Reshaping a nanobody against a bacterial phosphohistidine phosphatase

This site on bacterial phosphohistidine phosphatase mixes charges of both signs with tryptophan, leucine and proline side chains, mostly on loops. A binder must find partners for the charges and cover the nonpolar surfaces without stranding polar groups of its own. Structures and outcomes here are computed, not measured, with binding changes reflecting how a model rates each variant's interface.

The target sequence: MSSTTKTVLILRHAKSSWDTPSISDKDRPLNSRGQRDAPKVGQLLIEEQLVPDLILTSSAKRARQTANLVVGSSQYAHGITEVSQFYLAQPLAYMSYLSDLPDHYSRVMVIGHNPGLELLIDELTGCHETMPTAALAQVCLPIDNWPEILSLNNKNRGQLIRLWRPKETFIQ

The starting nanobody: QVQLQESGGGLVQPGGSLRLSCAASGTIIEGHSLGWYRQAPGKERELVASINGDDIIRYAESVEGRFTISRDNVKNTLYLQMNSLKPEDTAMYYCRDWDEDSWGQGTQVTVSS

Modelled complex:
């Protein structure tokens, strides 16, 4: 049948360090908590059978490090694509980039920052959810082709299938 | 311990102005992504204004042109200047720091018609 949907996995970068005030925001690395939480996201992807076929990450160091740790623990078999437009981006930046993807990609992860990611979930699904660091959202879009993501409206919105928050998911 | 403390709410007539403040302690907000949310009775909380780490500002369409978000890094305080207030702006207003995953306690704004 009509399994003509796309999945967007929305991941907020893991916890970053504020220990070095002289470095730029873009270069802030993960802290020790972020380094522990990011691999758990990769393990979750295996457990839930949600390993993406494409990972797109913000160019911020904290996002790139999150992506690398997720890859290391998820059996994801491809390269990570760095997207400079995702750095501190608004929803349109994510949606525009996704709209240009080849249609053979069906489950795509984006790694980025708030408030843009919380607003992206709202834009795609109408859900008003908070996303702590390392939170992962599974969004199902009722589209056959990626350009259709720009034409979503109240009548054909995506659905937020699941939202995993670290404190609820990564107990201990 | 991070604390965000809002102030400046109150009762105002339609067309009036208020300035909300969000004083931060236990963190330095320079470079943080910060915002103001509001929640009217019986409605979902909505993002009203945000300022990110590069000082890029965004407003909800319903308040654009009337509200101004700003940050004072010396005072470690986020502001929301609200002009041309309307009864539909009546809500509890909350300060948000996404980098600390923290909320303020809220300050009530009431615009009487």
């Amino acid at each position: 049948m009509s399994s003509t949907t796309k999945t967007v996995l929305i991941l907020r970068h893991a916890k970053s360090s504020w220990d070095t005030p002289s470095i730029s925001d873009k270069d802030r690395p993960l802290n020790s908590r972020g380094q522990r939480d990011a691999p758990k996201v990769g393990q979750l992807l295996i457990e839930e059978q949600l390993v993406p076929d494409l990972i797109l990450t913000s160019s911020a160091k904290r996002a790139r490090q999150t992506a690398n740790l997720v890859v290391g623990s998820s059996q994801y078999a491809h390269g990570i694509t760095e997207v400079s437009q995702f750095y501190l981006a608004q929803p349109l930046a994510y949606m525009s980039y996704l709209s240009d993807l080849p249609d053979h990609y069906s489950r795509v992860m984006v790694i980025g920052h708030n408030p843009g990611l919380e607003l992206l979930i709202d834009e795609l699904t109408g859900c008003h959810e908070t996303m702590p660091t390392a939170a992962l959202a599974q969004v199902c879009l009722p589209i056959d082709n990626w350009p259709e993501i720009l034409s979503l409206n109240n009548k054909n919105r995506g659905q937020l299938i699941r939202l995993w928050r670290p404190k609820e998911t990564f107990i201990q | 311990q991070v604390q965000l403390q809002e102030s400046g709410g109150g009762l105002v007539q339609p067309g009036g102005s208020l300035r909300l403040s969000c004083a931060a302690s236990g963190t330095i907000i320079e470079g943080h992504s910060l915002g103001w949310y509001r929640q009217a009775p019986g409605k979902e909380r909505e993002l009203v204004a945000s300022i990110n780490g590069d000082d890029i500002i965004r407003y909800a369409e319903s308040v654009e042109g009337r509200f101004t978000i700003s940050r004072d890094n010396v005072k470690n305080t986020l502001y929301l200047q609200m002009n041309s207030l309307k009864p539909e702006d009546t809500a509890m207003y909350y300060c948000r720091d996404w980098d600390e995953d923290s909320w303020g306690q809220g300050t009530q704004v009431t615009v009487s018609s």

Numbering runs sequentially along each chain and follows no antibody scheme. Each mutant is built from and compared with the incumbent, the best design so far, which is replaced only when a mutant beats it.

The first mutant is D101Y. In the binder's CDR3, D101 forms a salt bridge with target R12 and rests against target P132. The variant's predicted affinity is far lower than the incumbent's. The model finds no dependable pose for it, probably because tyrosine cannot balance the arginine's charge.

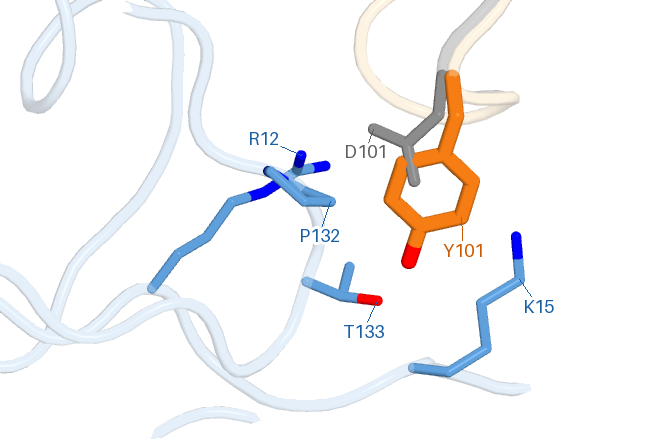
D101Y is overlaid on the earlier pose near target R12, K15, P132 and T133, with the old side chain gray, the new one orange and target residues blue. Each close-up shows one of several predicted models, with close polar atoms joined by dashes; the description keeps to bonds found in a majority of the models.

R96S changes a CDR3 arginine that pairs with E118, on a target helix. The variant shows greatly reduced binding in the prediction. Its placement is uncertain, and serine presumably lacks both the reach and the charge to hold the glutamate.

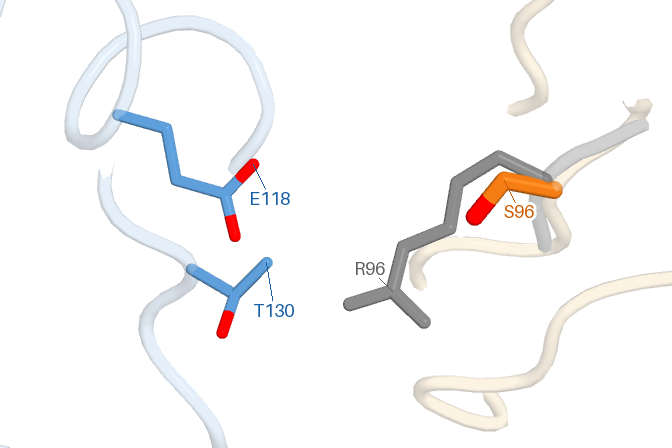
R96S is overlaid on the earlier pose beside target E118 and T130.

G53S adds a side chain to a CDR2 glycine that only grazes target L88. The modelled complex binds far less tightly than the incumbent. No reliable pose emerges, and so faint an original contact does not explain the loss.

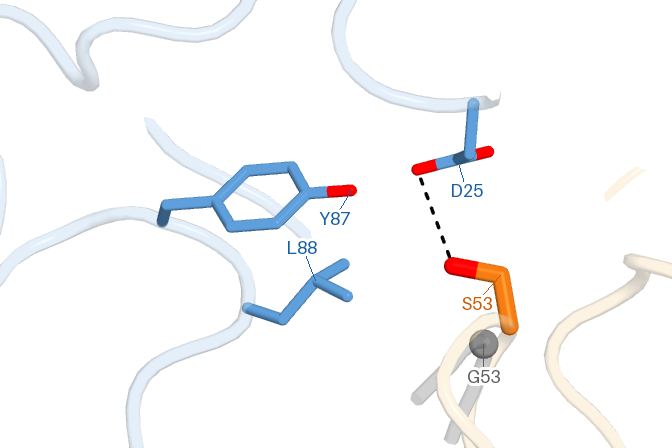
G53S is shown with target D25, Y87 and L88.

D101F puts a nonpolar ring in place of the aspartate that meets target R12 and P132. Predicted affinity is much lower than the incumbent's. The variant has no convincing pose, which suggests that whatever a ring offers the proline cannot repay the lost salt bridge.

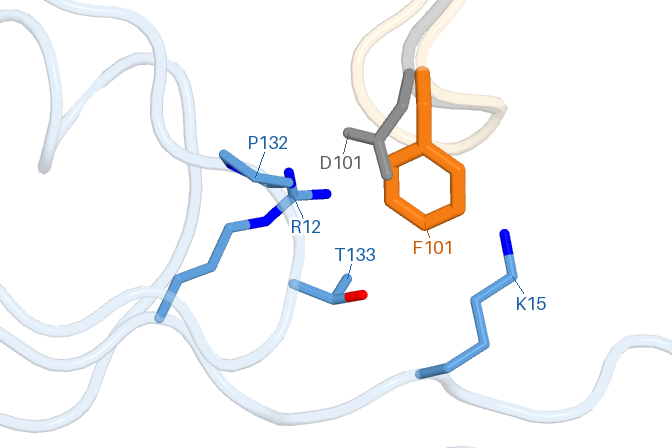
D101F is overlaid on the earlier pose near target R12, K15, P132 and T133.

D99M changes another CDR3 aspartate, which lies against target W18 and forms a salt bridge with target R28. The variant shows sharply reduced computed binding. The model cannot place it with confidence. Methionine might suit the tryptophan, but it likely leaves R28 without a partner.

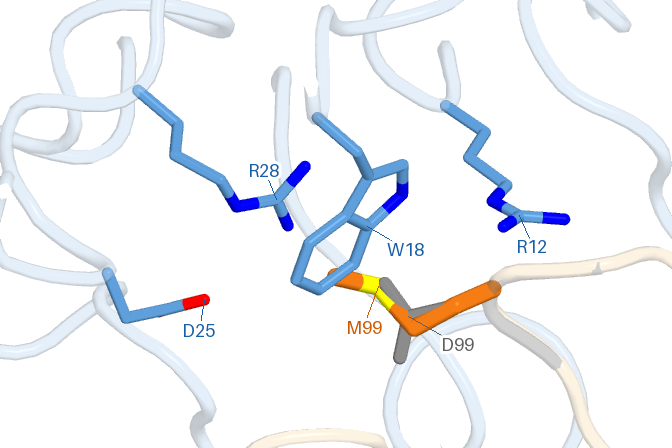
D99M is overlaid on the earlier pose among target R12, W18, D25 and R28.

I28P alters a CDR1 residue with no lasting contact to the target. This complex is predicted to bind more tightly than the incumbent, and I28P is carried forward. The proline makes no steady contact either, so the interface offers no direct explanation. Because proline restricts the backbone, it may steady CDR1 in a useful shape.

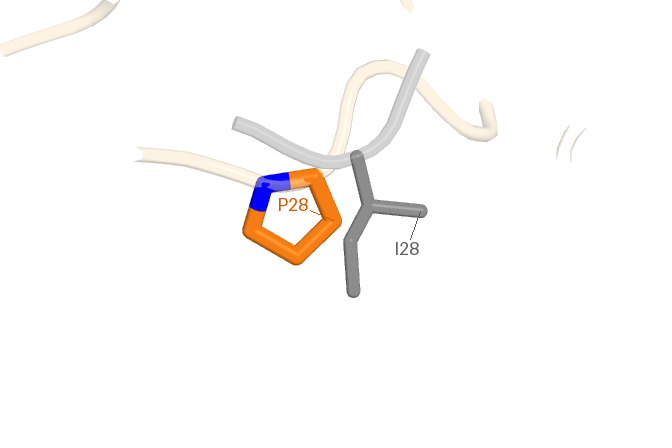
I28P is shown with no target residue close enough to draw.

R58K exchanges one positive side chain for another in CDR2, where the arginine lies against target Q90. The variant's modelled affinity is lower than the incumbent's. Lysine keeps both the charge and the Q90 contact, so the difference may lie in arginine's broad, flat tip and its greater capacity for hydrogen bonding.

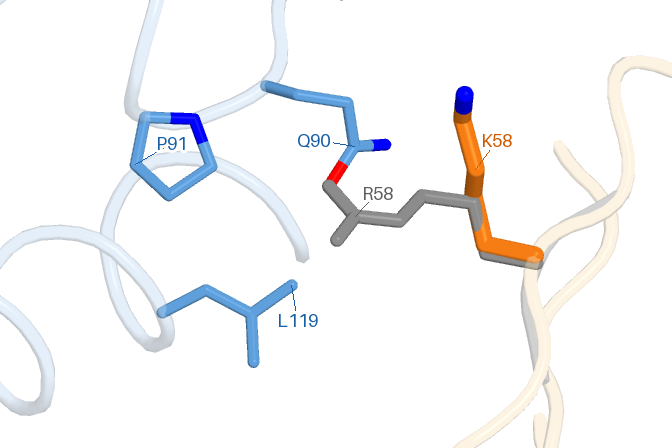
R58K is shown with target Q90, P91 and L119.

D101Y now goes into the I28P background, where the aspartate still engages target R12 and P132. The variant shows greatly reduced predicted binding. Again there is no trustworthy pose, so the CDR1 proline does not appear to lessen the need for this charge pair.

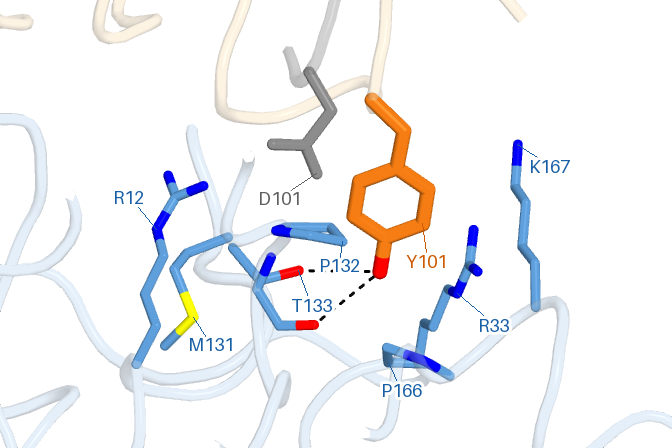
D101Y is shown with nearby target residues including R12, M131, P132 and T133.

H32L replaces the CDR1 histidine that leans on target W18. The computed complex binds far less tightly than the incumbent, and its pose is uncertain. Leucine is more hydrophobic, but its branched shape may be a poor substitute for a flat ring against the tryptophan.

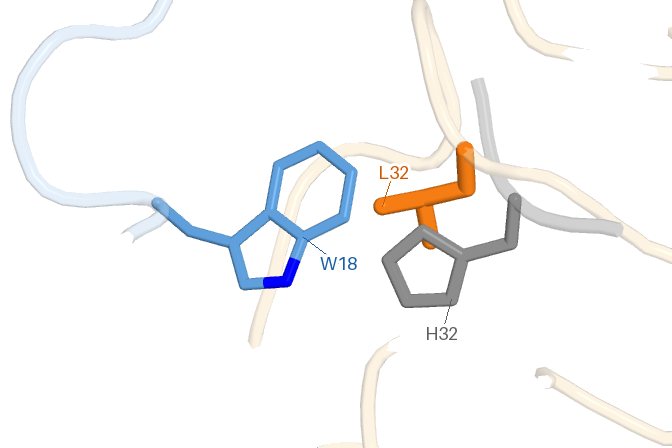
H32L is shown beside target W18.

D101H offers a polar ring in place of the aspartate that contacts target R12 and P132. Expected affinity falls far below the incumbent's, with no settled pose. Histidine can form hydrogen bonds, but like tyrosine and phenylalanine it is bulkier than aspartate and lacks a negative charge. The charge seems the likelier requirement, though these mutants do not separate it from size.

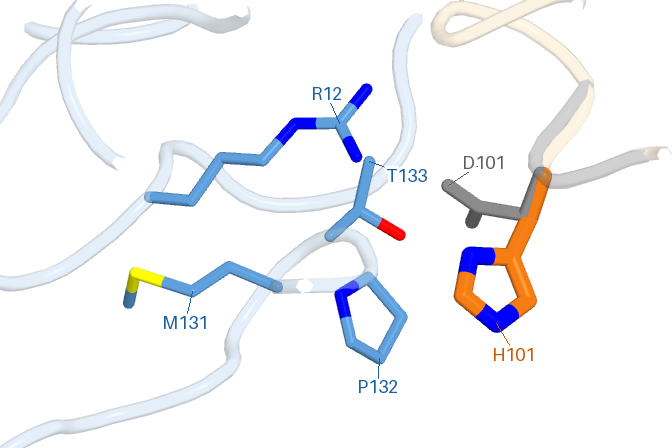
D101H is overlaid on the earlier pose near target R12, M131, P132 and T133.

W98S changes a CDR3 tryptophan that sits against target N114 and P115, hydrogen bonds to E118, and bonds to R12 through its own backbone. The variant shows much weaker modelled binding and no reliable placement. Serine could in principle keep the backbone bond, so the loss probably comes from removing the large ring, which supplies both packing surface and a hydrogen bond donor.

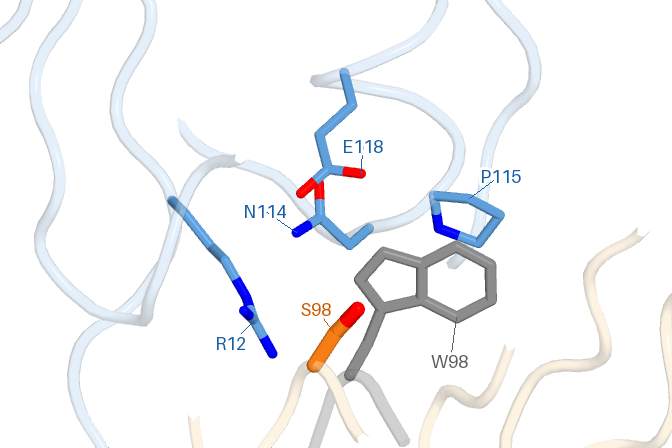
W98S is shown with target R12, N114, P115 and E118.

S50A removes the hydroxyl from a CDR2 serine that just brushes target P115. The complex is predicted to bind far less tightly than the incumbent. Alanine does settle against P115, so the contacts do not account for the result. The hydroxyl may help to organize the binder's own surface.

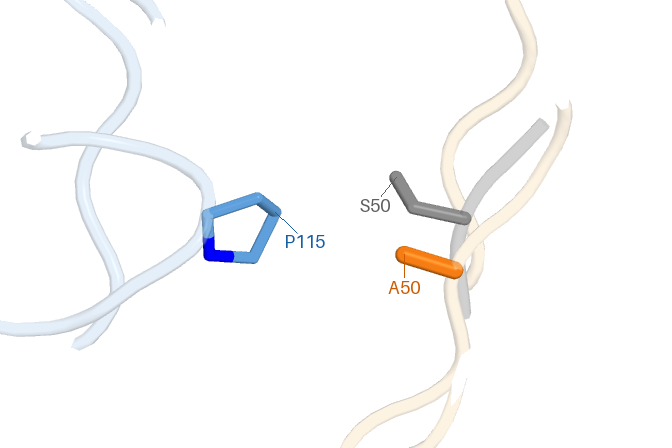
S50A is shown beside target P115.

S33A makes the same chemical change in CDR1, at a serine in glancing contact with target N114. Predicted affinity is far higher than the incumbent's, and S33A joins I28P. Alanine touches N114 just as lightly, but binder D54 in CDR2 now packs against target Y87 and hydrogen bonds to it. The benefit may be indirect, with the smaller, nonpolar side chain letting the loops seat differently. The same substitution can thus have opposite effects at different positions.

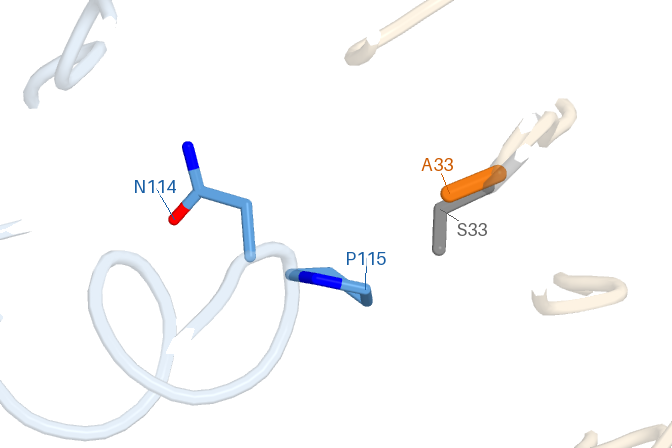
S33A is shown with target N114 and P115.

D99L places a branched nonpolar side chain where the aspartate meets target W18 and R28. In this incumbent, the residue's backbone also hydrogen bonds to target K15. The variant shows greatly reduced computed binding, and no dependable pose is found. As with methionine, the likely cost is the salt bridge to R28.

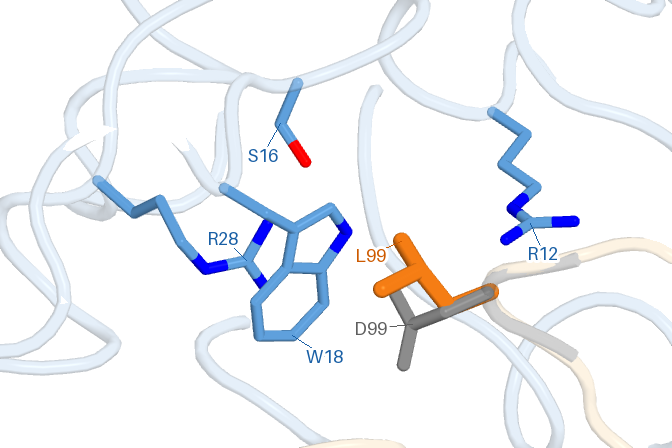
D99L is overlaid on the earlier pose among target R12, S16, W18 and R28.

G53L enlarges the CDR2 glycine, which now lightly touches target D25. The modelled complex binds about as tightly as the incumbent, and the change is not kept. Leucine packs against target D25 and L88, and binder I56 also reaches L88. Meanwhile binder D54 loses its hold on Y87 but escapes the like charge of D25, so gains and losses may cancel. Simple crowding is therefore a poor explanation for the G53S result, although that mutant had a different background.

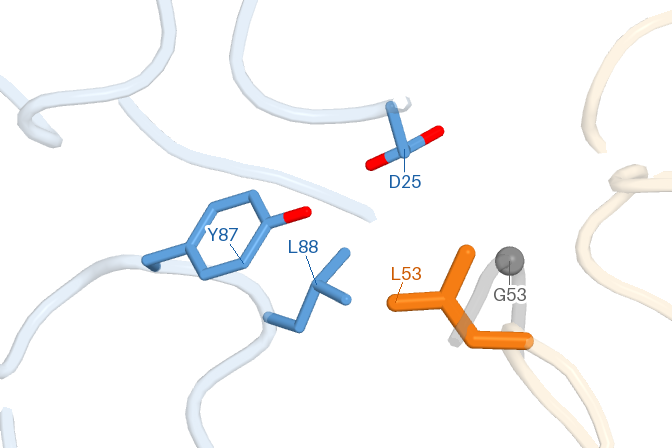
G53L is shown with target D25, Y87 and L88.

H32F swaps the CDR1 histidine against target W18 for a larger, nonpolar ring. The variant's expected affinity is lower than the incumbent's. Phenylalanine still lies against W18, while binder D54 loses its Y87 contacts and moves away from D25. Taken with H32L, this suggests that a ring preserves the contact, but that histidine's size or polarity positions the loops better.

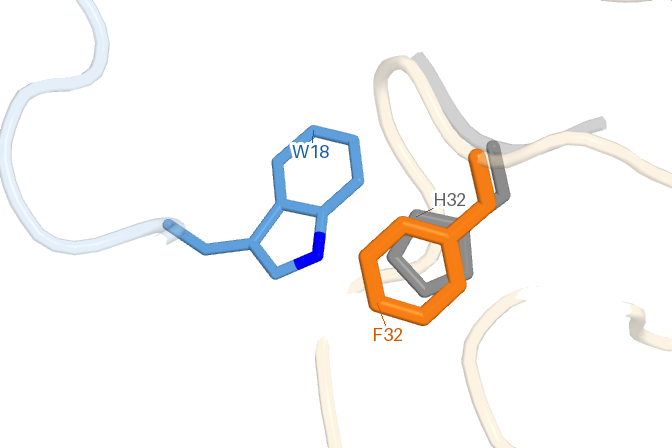
H32F is shown beside target W18.

N52L replaces a CDR2 asparagine that rests on target L88 with a nonpolar residue of similar size. The variant shows improved predicted binding and becomes the incumbent. Leucine reaches both L88 and P115, plausibly a better match for those nonpolar surfaces than an amide. Binder D54 gives up its hydrogen bond to Y87 and its unfavorable approach to the D25 charge, and bonds to the D25 backbone instead. A hydrogen bond from binder Y37 to target E118 is also lost, apparently an affordable price.

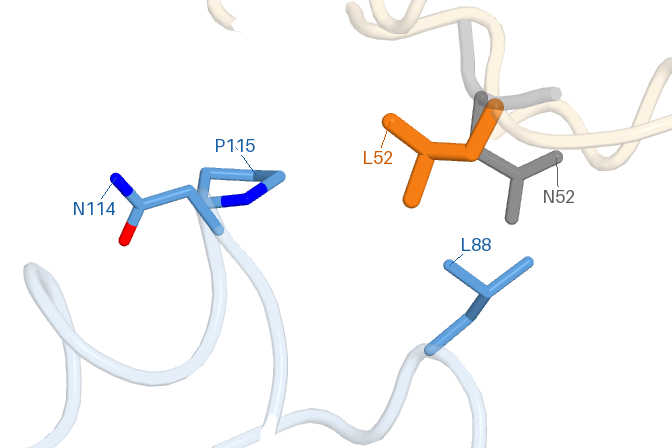
N52L is shown with target L88, N114 and P115.

E30Q neutralizes a CDR1 glutamate that skims target W18. The complex is predicted to bind about as tightly as the incumbent, which stays in place. Glutamine makes the same faint contact, so the charge seems to matter little here.

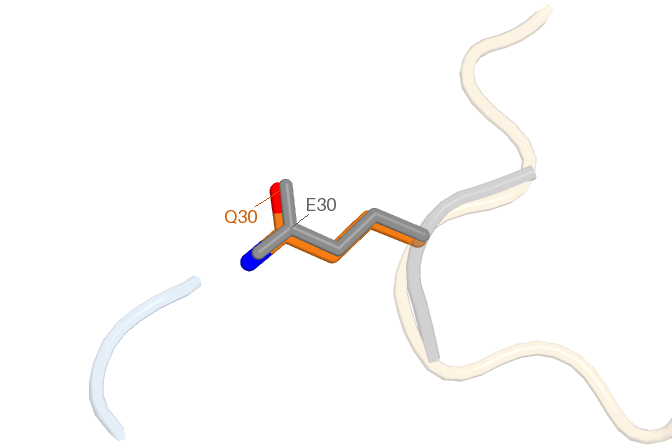
E30Q is shown with no target residue close enough to draw.

The best design overall is I28P/S33A/N52L. It has a confidently modelled interface and is predicted to bind far better than the starting nanobody.

Its sequence: QVQLQESGGGLVQPGGSLRLSCAASGTPIEGHALGWYRQAPGKERELVASILGDDIIRYAESVEGRFTISRDNVKNTLYLQMNSLKPEDTAMYYCRDWDEDSWGQGTQVTVSS

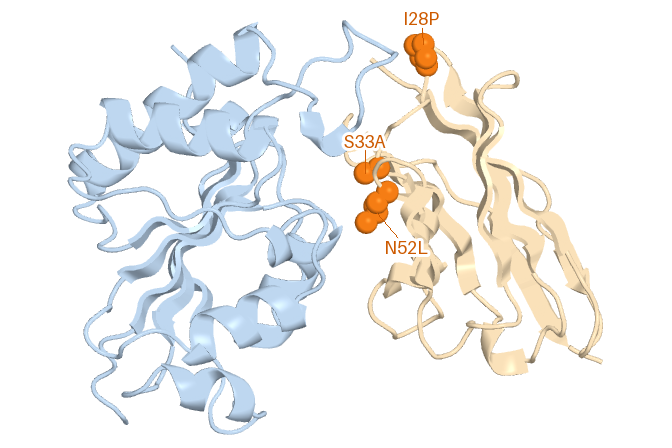
The final complex shows the target in pale blue and the binder in pale orange, with side chains that differ from the start as orange spheres.

For this target, the predictions favor a binder whose CDR3 answers the site's charges: aspartate at 101 for target R12, aspartate at 99 for target R28, and arginine at 96 for target E118. Among them, tryptophan at 98 covers target N114 and P115 and hydrogen bonds to E118. Around this core they favor histidine at 32 against target W18, arginine over lysine at 58 beside target Q90, and leucine at 52 across target L88 and P115. Proline at 28 and alanine at 33 appear to help indirectly, while position 30 accepts glutamate or glutamine.

The predictions disfavor trading the CDR3 charges for neutral side chains, shrinking the tryptophan at 98, removing the hydroxyl at 50, or putting serine at 53. Added hydrophobicity is favored at 52, where it meets nonpolar target surface, but not at 32, 99 or 101, where it displaces a well-placed histidine or breaks a salt bridge.